# Antibody substitutions against diphthamide biosynthesis protein 3

Target, diphthamide biosynthesis protein 3: MSYDDVEIEDMEWNEELQAYTYPCPCGDLFQITKDDLKLGEEIARCPSCSLYITVIYNIEDFSDHNRNNKPLQPSNPQSLTVA

Starting antibody Fv: VH: QVQLQQPGAELVKPGASVKLSCKASGYNSTDYYLHWVKQRPGRGLEWIGRIYPGIGITKYNEKFKSKATLTVDKPSSTAYMQLSSLTSEDSAVYYCARLNDGPKTDGSYWGQGTTVTVSS VL: QAVVTQESALTTSPGETVTLTCRSSTGAVTEDNMANWVQEKPDHLFTGLIGGTSHRSPGVPARFSGSLIGNKAALTITGAQTEDEAIYFCALLTKSGPVFGGGTKLTVL

The two are predicted to dock like this:
Amino acid sequence: MSYDDVEIEDMEWNEELQAYTYPCPCGDLFQITKDDLKLGEEIARCPSCSLYITVIYNIEDFSDHNRNNKPLQPSNPQSLTVA
Amino acid sequence: QVQLQQPGAELVKPGASVKLSCKASGYNSTDYYLHWVKQRPGRGLEWIGRIYPGIGITKYNEKFKSKATLTVDKPSSTAYMQLSSLTSEDSAVYYCARLNDGPKTDGSYWGQGTTVTVSS
Amino acid sequence: QAVVTQESALTTSPGETVTLTCRSSTGAVTEDNMANWVQEKPDHLFTGLIGGTSHRSPGVPARFSGSLIGNKAALTITGAQTEDEAIYFCALLTKSGPVFGGGTKLTVL
Repeated sequence: MSYDDVEIEDMEWNEELQAYTYPCPCGDLFQITKDDLKLGEEIARCPSCSLYITVIYNIEDFSDHNRNNKPLQPSNPQSLTVA
Repeated sequence: QVQLQQPGAELVKPGASVKLSCKASGYNSTDYYLHWVKQRPGRGLEWIGRIYPGIGITKYNEKFKSKATLTVDKPSSTAYMQLSSLTSEDSAVYYCARLNDGPKTDGSYWGQGTTVTVSS
Repeated sequence: QAVVTQESALTTSPGETVTLTCRSSTGAVTEDNMANWVQEKPDHLFTGLIGGTSHRSPGVPARFSGSLIGNKAALTITGAQTEDEAIYFCALLTKSGPVFGGGTKLTVL
């Protein structure tokens, strides 16, 4: 079941997983890899339960759009939550 | 062992604001959502919103978006709910609760509630 | 917005089996609704009994069980005791957050 719709700027980046994470109420983390985001995936799943969130982001921040010699527009993938 | 400590009562005037506290102990509060719930006599329970203290993200019941503001102080393991522009409709008991909303999770843990009385 | 409905009151006797139900206005209650059962005793003493539809909290008597029955969440008390007289709330997880039922007043005579 969808638990929430979440802006990617509200997720935390995990360098080891190469994934954005967000707290699941079961005590685990929803996660979506950077590779999946590049493919247009919007669903971050919990590895421990059936909950998921829908991730709101601009796919062009993660695509190979710069192969057209345009620099990537600034996005907030590194704007991990500030406590 | 899980405990959520709330003050027993607050008496406030219409039009004022009040900030209710909830001190968590017996678990790592940064790892769990904390919820706020309103109870009026004979009217059951209304969910106000939730906060994840570890990173401060919030979600509100639409009915309470302009009424309630949820914050945390991580060093003291204390969560707060501010209620603004108080009216008699805000007189209620307010609980903080750890609602374990996942599969294979234990039932909830509740504070004792703070009775807010809005009186002229 | 989902409305969660419970019986307003039920009466039972010590030793009897009683089942409280929790239904959603939006459809069948499933495991995805993560049904929670909470007991309220005087004065405002709330005890979480069941989480995730059927998981009993530590220290909760074994006579309490949670399940799904006929598109509803259910709390069954097998062999009710006089101390089980209380108000029982269910909560169902929805996309808009948890929604509480109106509570069932259980009387044990």

Antibody residues are marked HC (heavy chain) or LC (light chain) and numbered sequentially along each chain. Unmarked residues belong to the target.

The site includes the target's N-terminal loop (M1 to D4), a strand and loop starting at Y22, and the region around S50. Initially, HC Y33, Y52, I55 and I57 surround P23, while HC R50 and K59 form salt bridges with D4. The light chain meets M1, Y3, S50 and L51.

All structures and binding outcomes here come from computation, not measurement.

## HC Y33L + HC I55L

What follows from placing leucines in CDR-H1 and CDR-H2?

Prediction: This mutant is far inferior to the starting design by the score. HC Y33 originally packs against Y3, P23 and P25 and hydrogen-bonds to the P23 backbone, while HC I55 touches E12 and P23. Leucine cannot supply that bond, a possible cause, though no reliable pose emerges.

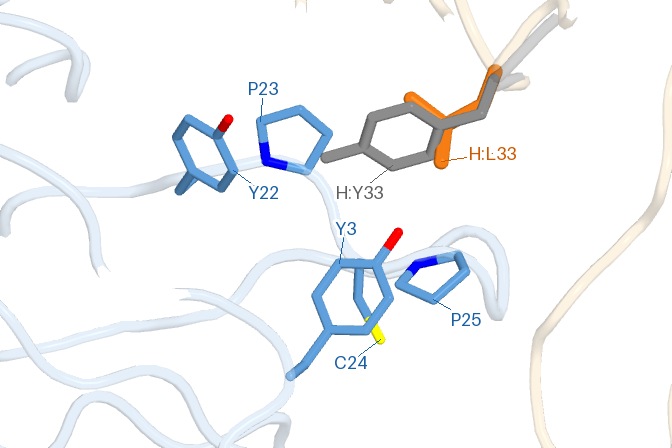
HC Y33L near Y3 and Y22 to P25, with the old side chain gray, the new one orange and target residues blue. Only one of the repeated predictions is pictured each time, with dashes for its possible hydrogen bonds; the discussion ignores those that don't recur across predictions.

## HC Y33V + LC T94W

How does a smaller CDR-H1 residue fare with a larger one in CDR-L3?

Prediction: Binding is predicted to be greatly impaired, and the pose is uncertain. Valine lacks tyrosine's reach and hydroxyl, while tryptophan adds bulk where LC T94 only grazes M1. Either could be responsible.

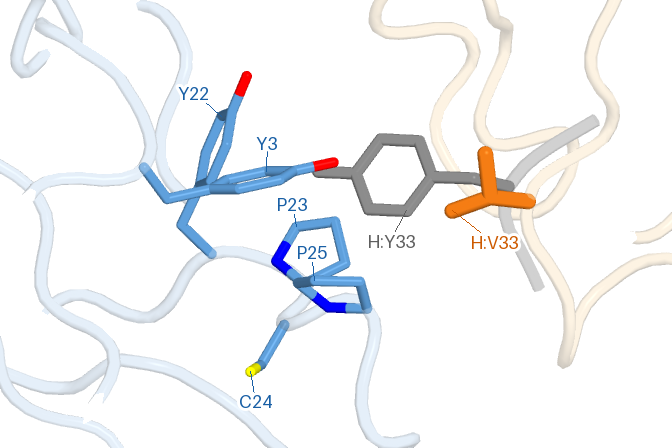
HC Y33V overlaid on the earlier pose, near Y3 and Y22 to P25.

## HC Y33I + LC L93H

What about isoleucine in CDR-H1 and histidine in CDR-L3?

Prediction: The pair is predicted to be strongly deleterious, with no dependable pose. Isoleucine cannot make the side-chain bond to P23, and polar histidine may poorly replace LC L93 against hydrophobic M1 and Y3.

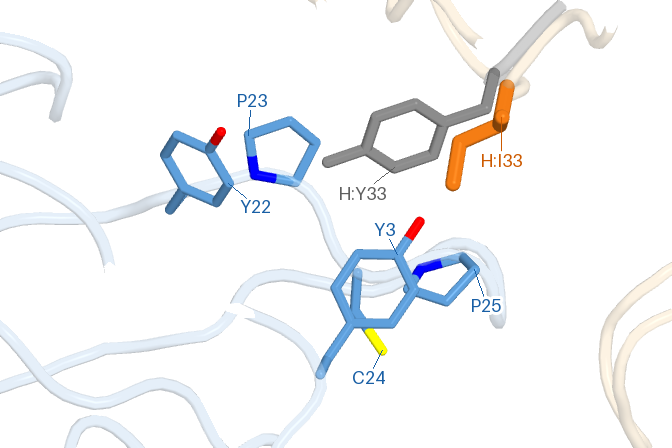
HC Y33I overlaid on the earlier pose, beside Y3 and Y22 to P25.

## HC K59S + LC L93M

What happens with a short, uncharged CDR-H2 residue and a flexible CDR-L3 methionine?

Prediction: The mutant is inferior by the score. Serine hydrogen-bonds to D4 but gives up lysine's salt bridge and packing, and LC M93 keeps no steady hold on M1 or Y3. New contacts between HC D101 and Y3 apparently fail to compensate.

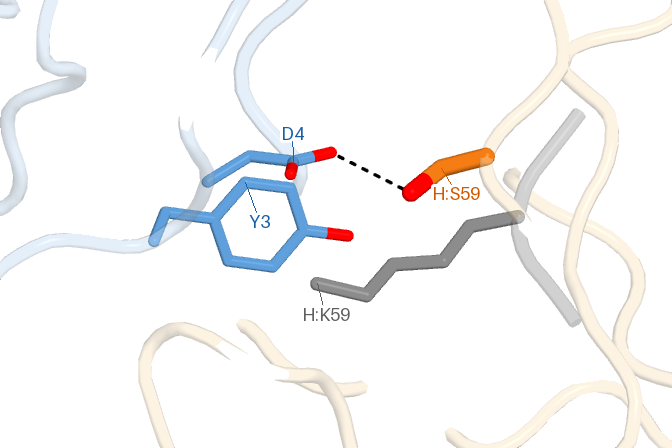
HC K59S with Y3 and D4.

## HC Y52N + LC D32G

What comes of shrinking side chains in CDR-H2 and CDR-L1?

Prediction: These substitutions are predicted to impair binding severely. No trustworthy pose results, but the chemistry suggests losses on both chains. Asparagine removes the ring that lies against P23, and glycine removes the side chain that touches M1 and hydrogen-bonds to S50.

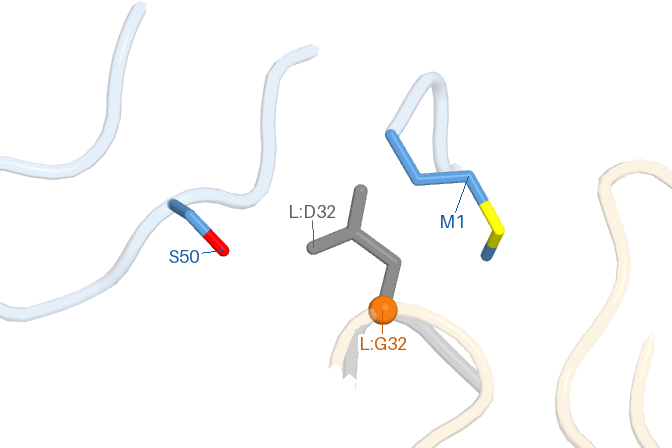
LC D32G overlaid on the earlier pose, near M1 and S50.

## HC D101P + LC L93F

How do proline in CDR-H3 and phenylalanine in CDR-L3 perform?

Prediction: The score places this mutant far below the starting design. The pose shifts, and LC F93 merely brushes M1, losing leucine's packing on M1 and Y3. HC P101, like the aspartate, makes only glancing contact. HC K104 reaches D28, seemingly too small a gain.

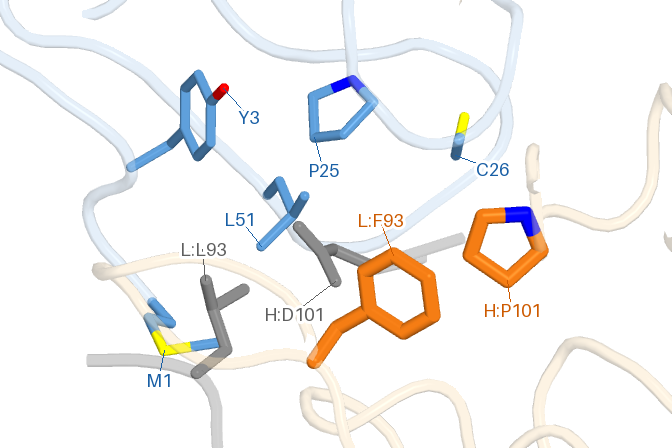
LC L93F + HC D101P with M1, Y3, P25, C26 and L51.

## HC I57V + HC D101Y

What if CDR-H2 loses a methyl group and CDR-H3 gains an aromatic ring?

Prediction: The pair is predicted to improve binding and becomes the best design so far. HC V57 keeps Y22 but loses P23. Whereas HC D101 only grazes P25 and L51, tyrosine packs on P25 and forms backbone hydrogen bonds with P25 and C26. An uncharged ring plausibly suits this largely nonpolar loop, though neither substitution is tested alone.

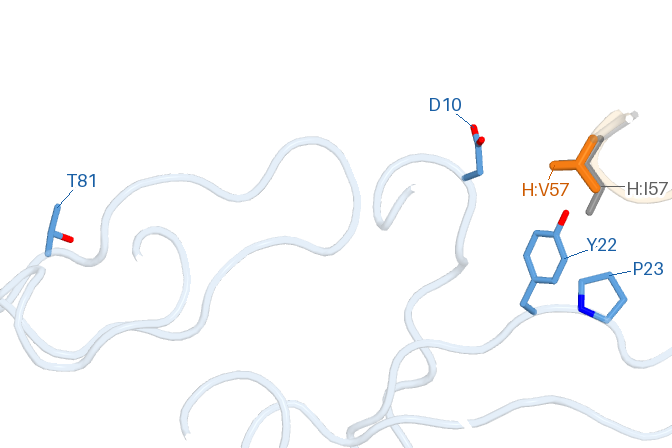
HC I57V with D10, Y22, P23 and T81.

## HC Y32H + HC Y33F

What is the effect of changing both neighboring CDR-H1 tyrosines?

Prediction: The change is predicted to be deleterious relative to the best design so far. HC position 32 has no steady target contact either way. HC F33 retains packing on P23 and P25 but loses Y3 and the hydrogen bond to P23, suggesting that the hydroxyl matters.

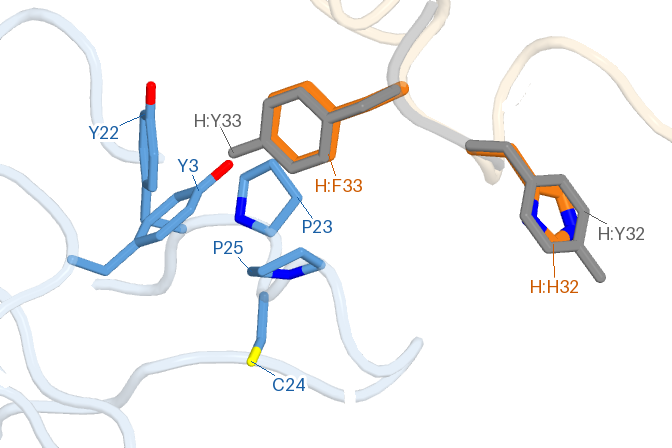
HC Y33F + HC Y32H near Y3 and Y22 to P25.

## HC Y33R + HC N100L

How does arginine in CDR-H1 combine with leucine in CDR-H3?

Prediction: The mutant is far inferior by the score, and its pose is unresolved. Arginine can donate hydrogen bonds, but its flexible, charged chain may fit poorly against P23 and P25. HC N100 only skims P25, and leucine's contribution is unclear.

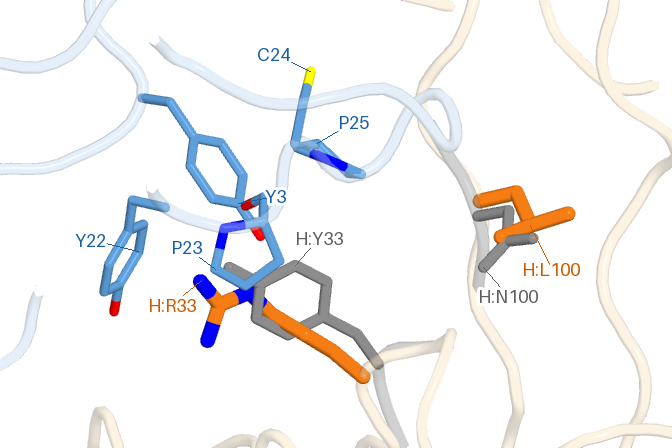
HC Y33R + HC N100L overlaid on the earlier pose, near Y3 and Y22 to P25.

## HC N100D + HC P103A

What happens when CDR-H3 gains an acid and exchanges proline for alanine?

Prediction: The pair is predicted to be beneficial and joins HC V57 and Y101 in the best design so far. HC D100 makes no steady target contact, while HC position 103 moves from C49 to C26. HC K104 now packs on G27 and D28 and forms a backbone bond with C26, as HC Y101 loses its own. Removing proline's constraint may let the loop settle differently.

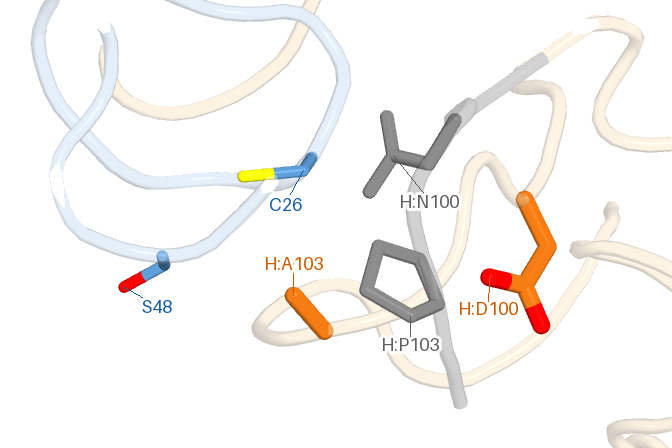
HC P103A + HC N100D near C26 and S48, with the old binder overlaid on the new pose.

## HC Y32H + HC Y33F, with HC D100 and A103

How does this CDR-H1 pair behave alongside the altered CDR-H3?

Prediction: It is predicted to impair binding here too. HC H32 stays out of steady contact, and HC F33 keeps P23 packing but loses the hydrogen bond, C24 and P25. HC A103 and T105 release C26, which new light-chain contacts with P25 and L51 apparently cannot offset.

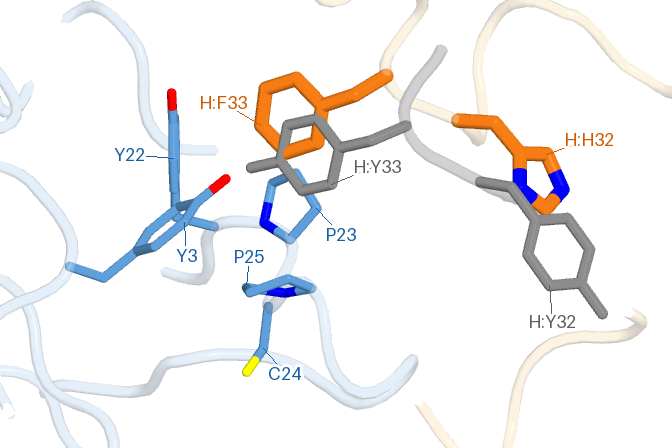
HC Y33F + HC Y32H with Y3 and Y22 to P25.

## HC Y33F + HC D100N

What if the phenylalanine accompanies a return to asparagine in CDR-H3?

Prediction: The mutant is far inferior by the score. HC F33 packs on Y22 and P23 without the hydrogen bond. Packing also disappears between HC I55 and P23, HC K59 and D4, and HC A103 and C26. Neither residue at HC position 100 steadily touches the target, so contacts do not explain its role.

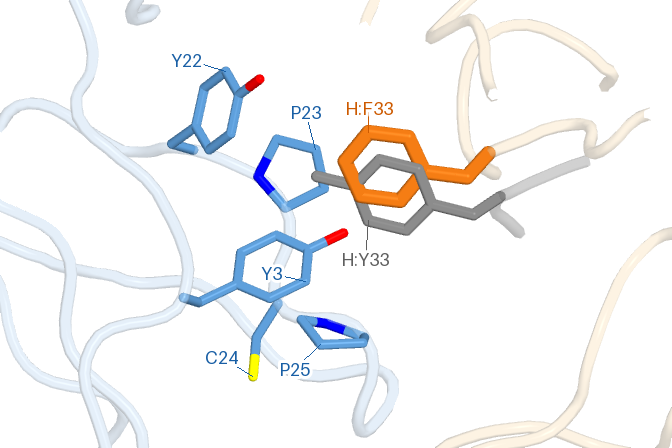
HC Y33F beside Y3 and Y22 to P25.

## HC Y33F + HC A103P

And if the phenylalanine accompanies a return to proline?

Prediction: This combination is predicted to be strongly deleterious. HC F33 retains only P23 packing, HC P103 scarcely reaches C26, and HC T105 stops packing there. Both CDR-H1 and CDR-H3 appear to loosen.

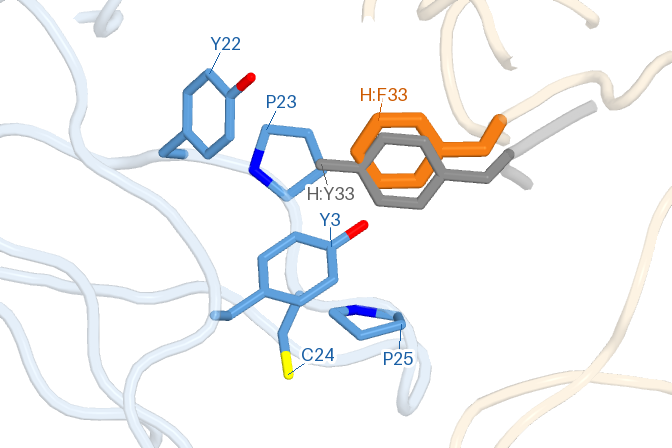
HC Y33F near Y3 and Y22 to P25.

## HC K104R + LC D32Y

What results from arginine in CDR-H3 and tyrosine in CDR-L1?

Prediction: Binding is predicted to be greatly impaired. HC R104 preserves lysine's contacts, including a salt bridge with D28. LC Y32 packs on S50 but loses aspartate's M1 packing and its hydrogen bonds to S50 and the M1 backbone. HC R50 also stops packing on Y3, and LC L93 on M1. The light-chain substitution is therefore the likelier cause.

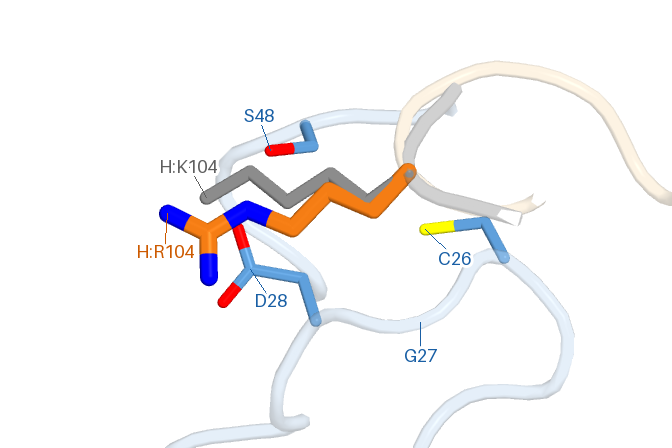
HC K104R with C26, G27, D28 and S48.

## HC G102P + HC A103L

How do adjacent proline and leucine residues fare in CDR-H3?

Prediction: The mutant is superior by the score and becomes the best design so far. HC P102 packs on C26, which glycine only grazes. HC L103 extends alanine's C26 packing to G27 and makes the backbone bond to C26 that HC K104 relinquishes. HC Y101 gains G27, LC D32 gains L51 and LC M34 gains P25, although HC Y33 loses P25 and HC I55 loses P23. Added nonpolar surface and a stiffer loop may both help.

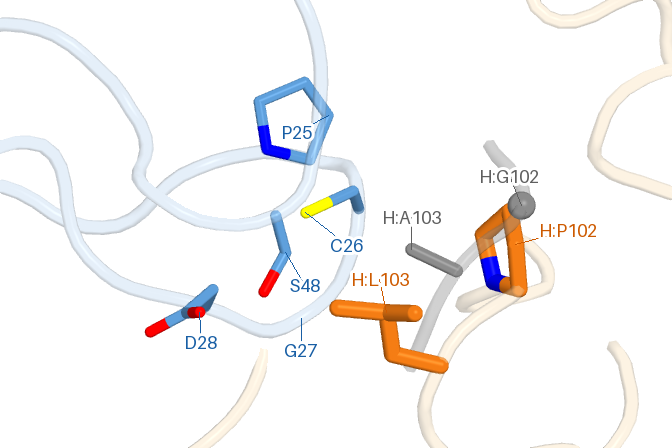
HC A103L + HC G102P with P25 to D28 and S48.

## HC L103W + LC N33Y

What do larger aromatic residues in CDR-H3 and CDR-L1 bring?

Prediction: The pair is predicted to be deleterious. HC W103 keeps the C26 contacts but trades G27 for C49, and HC Y101 also loses G27. LC Y33 makes no steady contact where asparagine brushes M1. Although HC Y33 regains P25 and LC M34 regains L51, tryptophan may be too bulky to sit against G27.

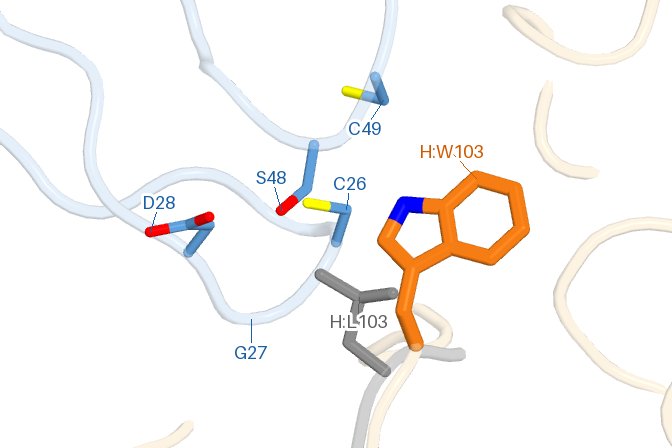
HC L103W with C26 to D28, S48 and C49.

## What this target wants

The overall best design carries HC I57V + N100D + D101Y + G102P + A103L, with its light chain unchanged. It is far superior to the start by the score, and its modelled interface is confident.

Final sequence: VH: QVQLQQPGAELVKPGASVKLSCKASGYNSTDYYLHWVKQRPGRGLEWIGRIYPGIGVTKYNEKFKSKATLTVDKPSSTAYMQLSSLTSEDSAVYYCARLDYPLKTDGSYWGQGTTVTVSS VL: QAVVTQESALTTSPGETVTLTCRSSTGAVTEDNMANWVQEKPDHLFTGLIGGTSHRSPGVPARFSGSLIGNKAALTITGAQTEDEAIYFCALLTKSGPVFGGGTKLTVL

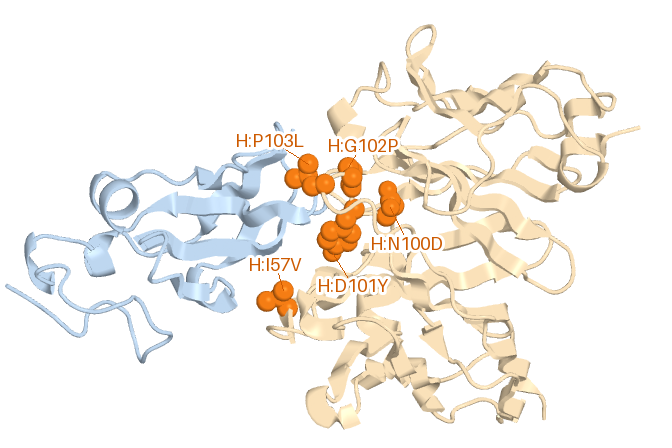
The final complex, with the target pale blue, the binder pale orange and substituted side chains as orange spheres.

The predictions favor tyrosine at HC 33, offering both a ring and a hydrogen bond to P23, with HC Y52 alongside and small, hydrophobic HC V57 against Y22 and D10. Over C26 and G27, they favor aromatic HC Y101, rigid HC P102 and medium-sized, nonpolar HC L103, whose backbone bonds to C26.

Near the N-terminus, they favor keeping positive HC R50 and K59 opposite D4, and LC K95 opposite D5. LC D32 supplies short-reach hydrogen bonds to M1 and S50, while LC L93 packs on M1, Y3 and P25.

They disfavor replacing HC Y33, LC D32 or LC L93, shortening HC Y52 or K59, and placing proline at HC 101 or 103 or tryptophan at HC 103. Because every mutant combines two substitutions, each single-position preference remains an inference.